Target, a DUF309 domain-containing protein from Chloroflexineae: MGSSDHQCSEAADALVCGIHLFNQGEFWHAHEQWEICWRAAQGMDADFYQALIQSAAALVKWRQGNLRGLRLNWAKAQRRLSRLPSFYRGIDLARLQTAMTALVNDPELASAPVLDLPPAQ

Starting binder, a nanobody numbered sequentially along its chain: QVQLVESGGALVQPGGSLRLSCAASGFIPNVFASSWYRQAPGKEREWVAAIIVRRGELSYEDSVKGRFTISRDDARNTVYLQMNSLKPEDTAVYYCARKGINEDGDADYWGQGTQVTVSS

In silico complex, binder last:
């Protein structure tokens, strides 16, 4: 019952596990969880998971002190987000875009974005 | 022209410790991050550790977490990498880098590298 969220391997749980990891600042591991989701995804779901993956990849580069990597990966994520509704699969994507834009504009002091968990069912 | 100079690389036995230093020859305005990378023979250069300067935030690649510590001494304009519990897999040329907040490249300044070899 006390198993770690770091070891999420089930496809059904990988979105939520990735969100927990992302909110803990474990961006690389969040990216890995969302790749599980992406491998089975099509259409808007594929764009959605890729937007999350590319946002996490941008934040990996940010933590490494790599501003070019931050900007390039965020540009990829933005192109995916432009094809999605502002709210999708329980995630406020407009809020993510606002927070990431603020971070790219002020990488020294801006906080990492936080994702809300989807409603429990 | 600002130059970064690494020092402290050596041959050590597994389980040993080293401290690398990275001194800058002059002032670098608006430093966003100071970082260490490494490159093993036949491999691509990989990130090891960083300090985001204004936040004071430290970050480490998973394989070195708990063993390596990045730090800085602003009075000496120097960044350090303390490496403990060294393993043969840590064998590499270690490079320091500093990134200004401009938009050019992955880092504005690189050192020439210092060799670390971990071998029995």
């Amino acid at each position: 019952m006390g198993s770690s969220d770091h070891q999420c391997s089930e496809a059904a749980d990988a979105l939520v596990c990735g969100i927990h990891l992302f909110n803990q600042g474990e961006f690389w591991h969040a990216h890995e969880q969302w790749e599980i989701c992406w491998r089975a995804a099509q259409g808007m779901d594929a764009d959605f998971y890729q937007a999350l993956i590319q946002s996490a990849a941008a934040l990996v580069k940010w933590r490494q002190g790599n501003l070019r990597g931050l900007r390039l990966n965020w540009a990829k994520a933005q192109r995916r987000l432009s094809r999605l509704p502002s709210f999708y699969r329980g995630i406020d994507l407009a809020r993510l875009q606002t927070a990431m834009t603020a971070l790219v504009n002020d990488p020294e002091l801006a906080s990492a974005p936080v994702l809300d968990l989807p409603p429990a069912q | 022209q600002v130059q970064l100079v690494e020092s402290g690389g050596a041959l050590v036995q597994p389980g040993g410790s080293l401290r690398l230093s990275c001194a800058a020859s002059g002032f670098i305005p608006n430093v966003f991050a100071s970082s260490w990378y490494r490159q093993a023979p036949g491999k691509e250069r990989e990130w090891v550790a960083a300090i985001i300067v204004r936040r004071g935030e430290l970050s480490y690649e998973d394989s070195v977490k708990g063993r390596f510590t990045i730090s800085r001494d602003d009075a000496r304009n120097t960044v350090y990498l303390q490496m403990n519990s060294l393993k043969p897999e840590d064998t590499a040329v270690y490079y320091c880098a500093r990134k200004g907040i401009n938009e050019d490249g992955d880092a504005d300044y690189w050192g020439q590298g210092t060799q670390v070899t971990v071998s029995s």

All structures here are computed, and the effects on binding are predictions that no experiment has tested.

## Mutant 1: F32M, S59R

Under F32M and S59R, the predicted affinity falls below that of the starting binder. In CDR1, F32 rests against target G65, L67, P107 and E108, while S59 in CDR2 hydrogen-bonds to the backbone of target R63. The mutant has no reliable bound structure, and either mutation could be responsible. The starting binder remains the incumbent.

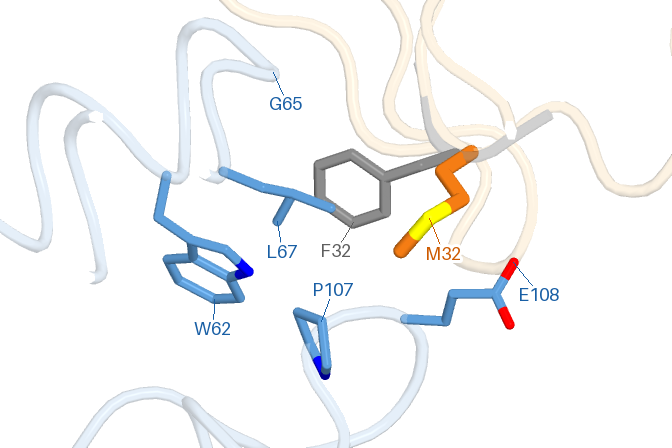
F32M overlaid on the earlier pose, with the old side chain gray, the new one orange, and target W62, G65, L67, P107 and E108 blue. Only one of the repeated predictions is pictured each time, with dashes for its possible hydrogen bonds; the discussion ignores those that don't recur across predictions.

## Mutant 2: D106W

The D106W mutant is thought to be far less able to bind the target. D106, in CDR3, only grazes target N66 and R68, yet the tryptophan version cannot be placed with confidence. A bulky ring probably suits this arginine-bearing edge less well than a small acid does.

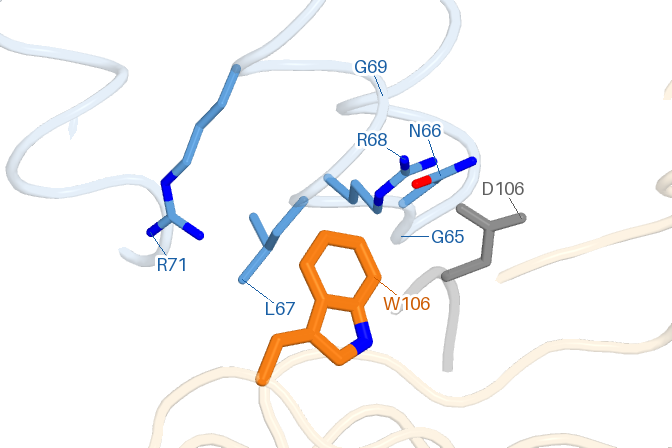
D106W overlaid on the earlier pose, near target N66, L67, R68 and R71.

## Mutant 3: F32L

When F32L is compared with the incumbent, its computed binding is judged far worse. No dependable pose emerges to replace the contacts of F32 with target G65, L67, P107 and E108. Since leucine is also hydrophobic, the loss suggests that bridging these two target loops takes the broad, flat face of phenylalanine.

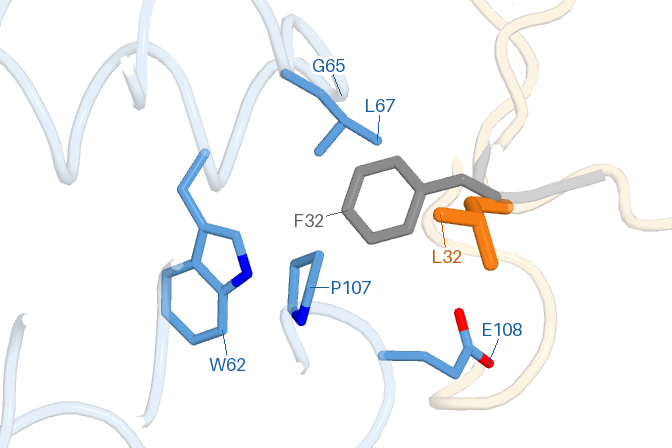
F32L among target W62, G65, L67, P107 and E108.

## Mutant 4: R55Y

With R55Y applied, binding is expected to be greatly reduced. R55, in CDR2, lies against target E108 and hydrogen-bonds to the target backbone at L109 and A110. The mutant's placement is uncertain, but a rigid tyrosine probably cannot reproduce the flexible reach and multiple hydrogen-bond donors of arginine.

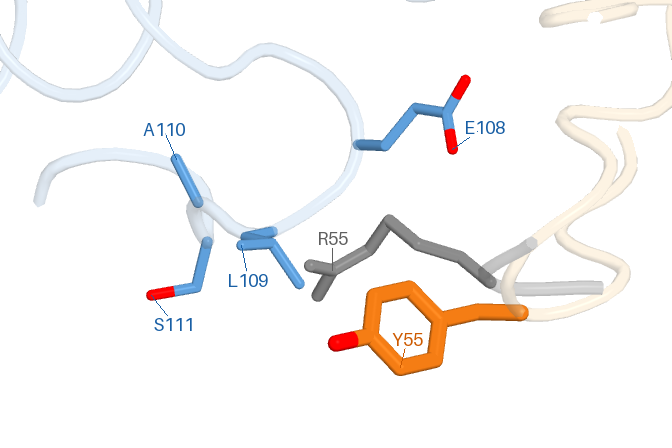
R55Y beside target E108, L109, A110 and S111.

## Mutant 5: F32V, I52T

F32V and I52T leave the nanobody a much weaker predicted binder. Valine removes the ring spanning the two target loops, and threonine adds polarity in CDR2, where I52 brushes target W62, R63 and G65. No convincing complex results. Given F32L, losing the ring may be enough, although neither mutation is isolated.

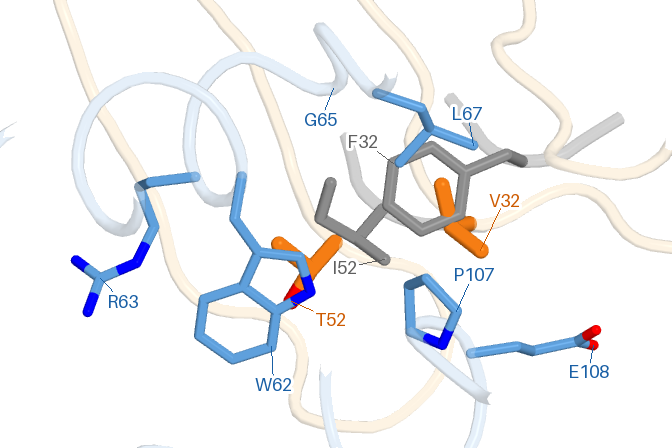
F32V and I52T with target W62, R63, G65, L67, P107 and E108.

## Mutant 6: A50R, S59Q

The A50R and S59Q substitutions sharply reduce modeled affinity. In CDR2, A50 sits against target Q64 and S59 bonds to the backbone of target R63. Longer side chains may crowd this close approach, but the mutant offers no trustworthy structure in which to check.

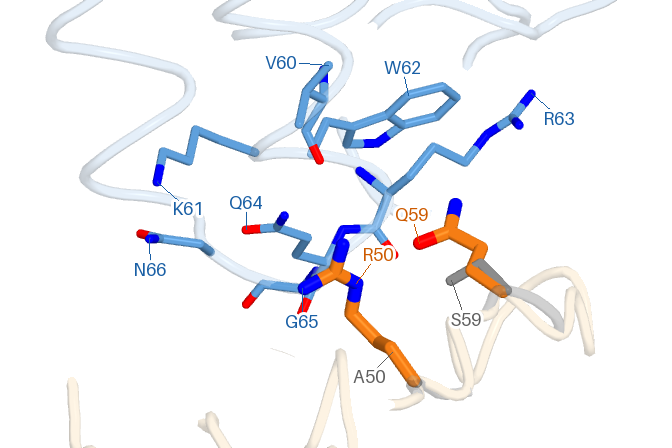
A50R and S59Q overlaid on the earlier pose, along target V60 to N66.

## Mutant 7: E57D, D104R

Under E57D and D104R, the predicted affinity moves upward. Shortening E57 in CDR2 gives up its packing and salt bridge with target R63, leaving only a glancing contact. In CDR3, D104 has no steady partner, whereas R104 hydrogen-bonds through its backbone to target R68. That bond may reflect a change in loop shape, but neither mutation can be credited alone. Both are carried into the new incumbent.

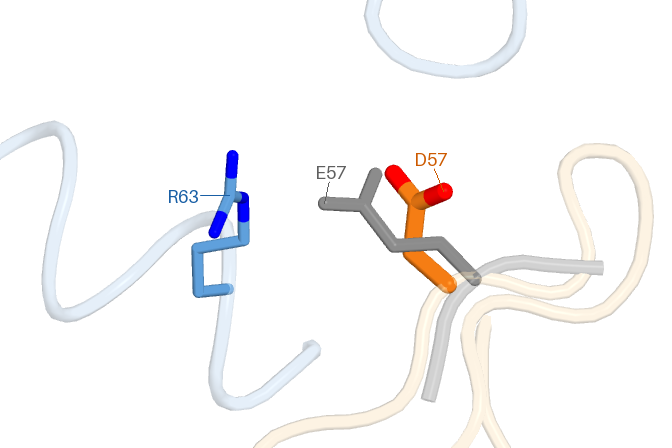
E57D beside target R63.

## Mutant 8: I52D, K99T

The I52D, K99T mutant is predicted to be much less able to bind than the new incumbent. I52 lightly contacts target W62, R63 and G65, and K99 in CDR3 just reaches target G65. The mutant has no well-defined binding mode. Burying a charge beside the target's tryptophan is a plausible cost, though K99T may contribute.

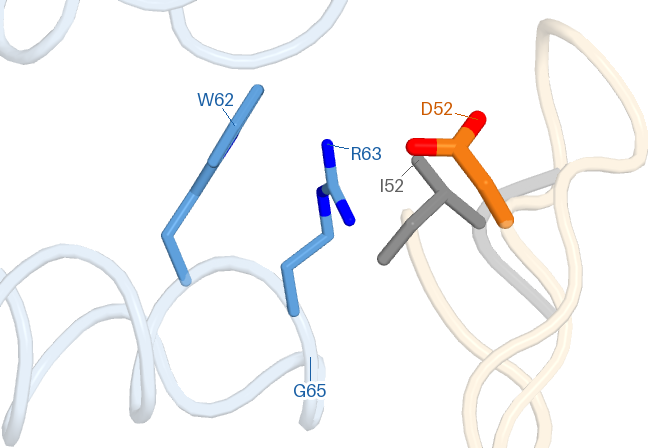
I52D overlaid on the earlier pose, near target W62, R63 and G65.

## Mutant 9: S35T, R54L

Set against the incumbent, the S35T, R54L mutant is judged far worse in computed binding. S35, in CDR1, only skims target Q64, but R54 in CDR2 lies along target E108 and L109 and forms a salt bridge with the glutamate. Leucine cannot keep that charge pair, which may explain the loss, although the mutant's pose is unresolved and S35T is not tested separately.

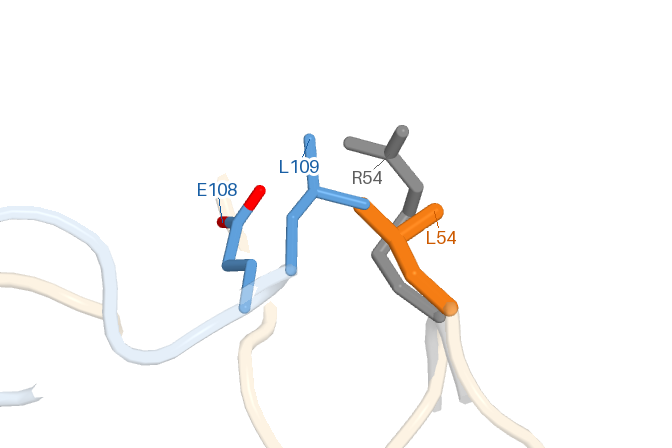
R54L beside target E108 and L109.

## Mutant 10: K99I

With K99I applied, predicted binding is roughly maintained. Isoleucine keeps the lysine's faint contact with target G65 and adds an equally faint one with target L67. Elsewhere, binder K65 loses a salt bridge with target E26. These changes may offset each other or simply matter little, and the incumbent stands.

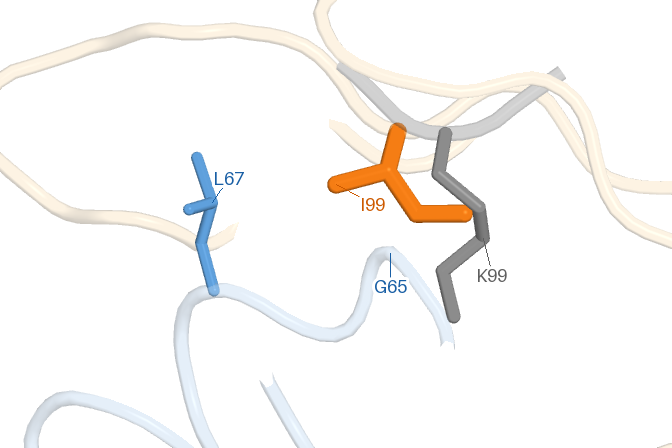
K99I beside target G65 and L67.

## Mutant 11: S59G, E103T

S59G and E103T make the nanobody a far weaker binder in the model. In the incumbent, S59 both leans on target R63 and bonds to its backbone, while E103 in CDR3 is marginally in contact with target R71. Removing the serine side chain seems the likelier cause, but the mutant cannot be positioned reliably and the two effects are not separated.

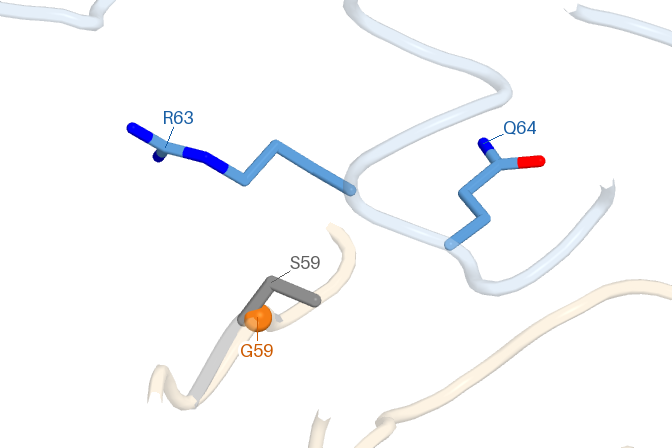
S59G overlaid on the earlier pose, near target R63 and Q64.

## Mutant 12: D57L

The D57L substitution enhances predicted affinity. Where aspartate hardly reaches target R63, leucine nestles against both W62 and R63 of that target helix, probably because it suits the tryptophan ring and the arginine's hydrocarbon stem. Nearby binder residues also gain contacts: I52 packs against target W62, S59 hydrogen-bonds to target R63, and S35 bonds to the backbone of target Q64. D57L joins the incumbent.

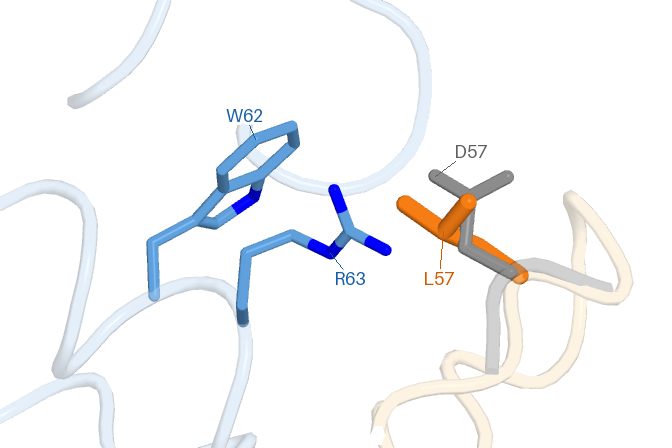
D57L beside target W62 and R63.

## Mutant 13: G100T, E103S

Under G100T and E103S, the modeled affinity hardly moves. In CDR3, position 100 grazes target L67 before and after, and position 103 has no steady contact in either form. The bond from binder S35 to target Q64 and the salt bridge from binder R54 to target E108 both disappear, suggesting that neither is indispensable in this setting. The mutations are not kept.

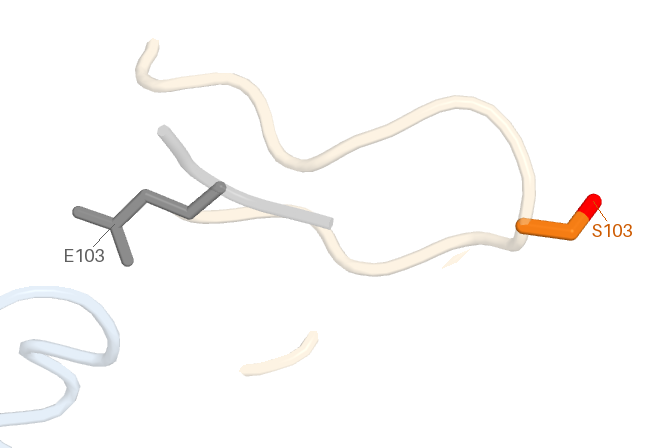
E103S, with the old binder overlaid on the new pose and no target residue close enough to draw.

## Mutant 14: F32H, A50D

The F32H, A50D mutant is expected to be far less able to bind. Histidine puts a smaller, more polar ring where F32 meets target L67 and P107, and aspartate brings a charge to the spot where A50 touches target Q64. Either could be costly to bury, though no credible pose is available to distinguish them.

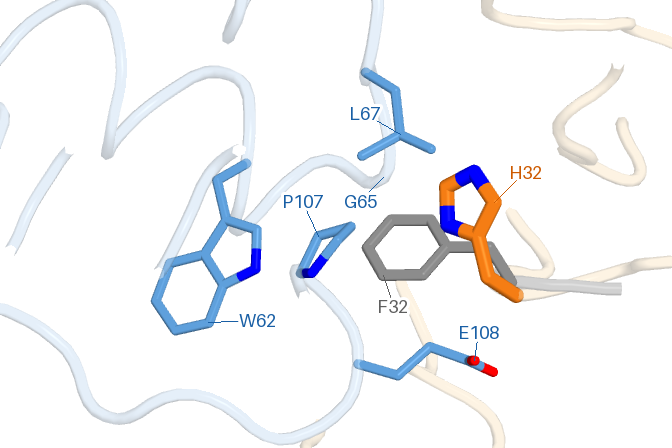
F32H overlaid on the earlier pose, among target W62, G65, L67, P107 and E108.

## Mutant 15: F32I, L57F

Compared with the incumbent, the F32I, L57F mutant has far worse predicted binding. Its bound geometry is unclear. The loss fits the other aliphatic replacements of F32, which all remove the ring between the target loops. Phenylalanine may also be too large where L57 meets target W62 and R63, but this pair cannot establish that.

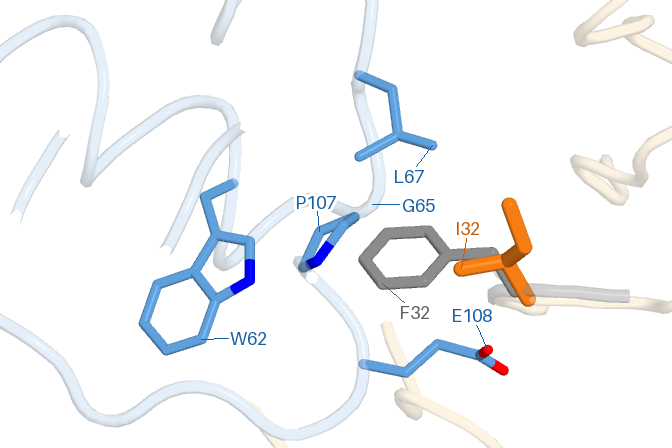
F32I overlaid on the earlier pose, among target W62, G65, L67, P107 and E108.

## Mutant 16: K99I, G100T

With K99I and G100T applied, binding is predicted to be enhanced. K99 only brushes target G65 and N66, whereas I99 makes a hydrophobic contact with target L67. T100 gives up the glycine's light touch on that leucine, and binder S35 loses its bond to the target Q64 backbone.

Both mutations appear in earlier, neutral mutants, so the benefit seems to depend on context. T100, the L57 now present, or both may help seat the isoleucine. The pair is carried forward.

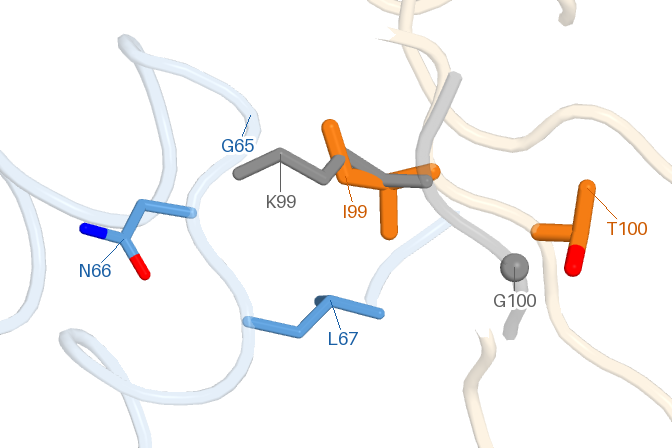
K99I and G100T with target G65, N66 and L67.

## Mutant 17: S59D, D106N

S59D and D106N leave the nanobody a weaker predicted binder. In the incumbent, D106 rests on target L67 and forms a salt bridge with target R71, and neutral N106 keeps only the packing. D59 trades the serine's hydrogen bond and packing with target R63 for a salt bridge. Binder I52 gains contact with that arginine, while binder L58 loses its backbone hydrogen bond to it. The losses apparently outweigh the gains, and neither mutation is kept.

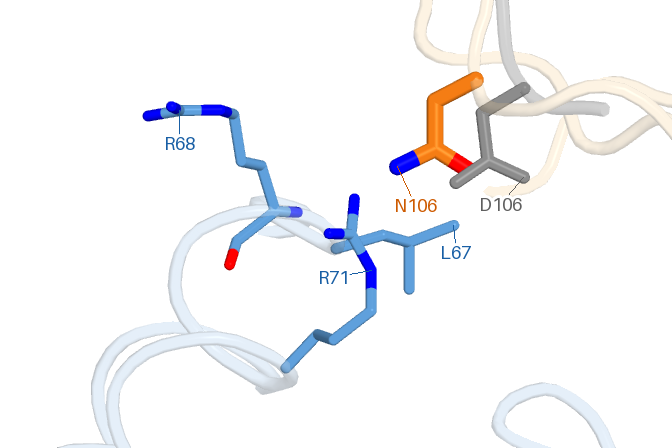
D106N near target L67, R68 and R71.

## Mutant 18: I52F, R54W

The I52F and R54W substitutions greatly reduce computed affinity. I52 already fits against target W62, and R54 lies on target E108 and L109, pairing with the glutamate's charge. Two large rings may crowd CDR2 while removing a useful positive charge, but the mutant yields no reliable complex to confirm this.

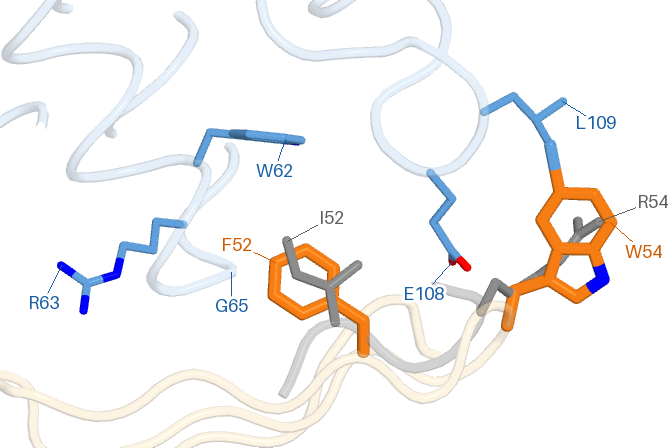
I52F and R54W with target W62, R63, G65, E108 and L109.

## Overall ranking and interface preferences

Mutant 16 ranks highest, differing from the start by E57L, K99I, G100T and D104R. Its predicted binding is far better than that of the starting binder, and its interface is modeled with moderate confidence.

Its sequence: QVQLVESGGALVQPGGSLRLSCAASGFIPNVFASSWYRQAPGKEREWVAAIIVRRGLLSYEDSVKGRFTISRDDARNTVYLQMNSLKPEDTAVYYCARITINERGDADYWGQGTQVTVSS

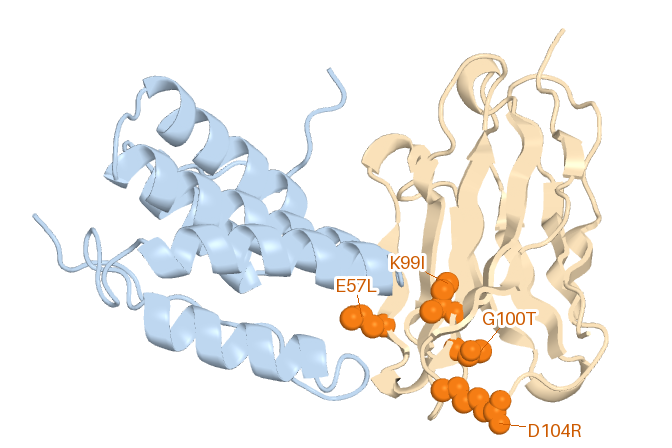
The whole final complex, with the target pale blue, the binder pale orange, and the side chains that differ from the start as orange spheres.

The predictions favor a binder with phenylalanine at position 32, spanning target G65, L67, P107 and E108. Aliphatic side chains suit the neighboring surfaces, with binder I52 and L57 on target W62, and binder I99 and I101 on target L67. Small residues sit at the close approaches, A33 on target G65 and A50 on target Q64, which framework W47 also covers.

Around this core, the predictions favor arginines at binder positions 54 and 55 for the target loop from E108 to A110, and aspartate at 106 for target R71. Serine at 59 and the backbone of L58 hydrogen-bond to target R63, as framework D62 does to target H29.

The clearest changes to avoid are leucine at binder position 32, tyrosine at 55 and tryptophan at 106. Paired mutations argue less directly against other replacements of F32, added bulk or charge at 50 and 52, and replacing R54 or S59. A salt bridge to target R63 does not by itself ensure better predicted binding, and the favored design meets that arginine with hydrophobic packing and hydrogen bonds.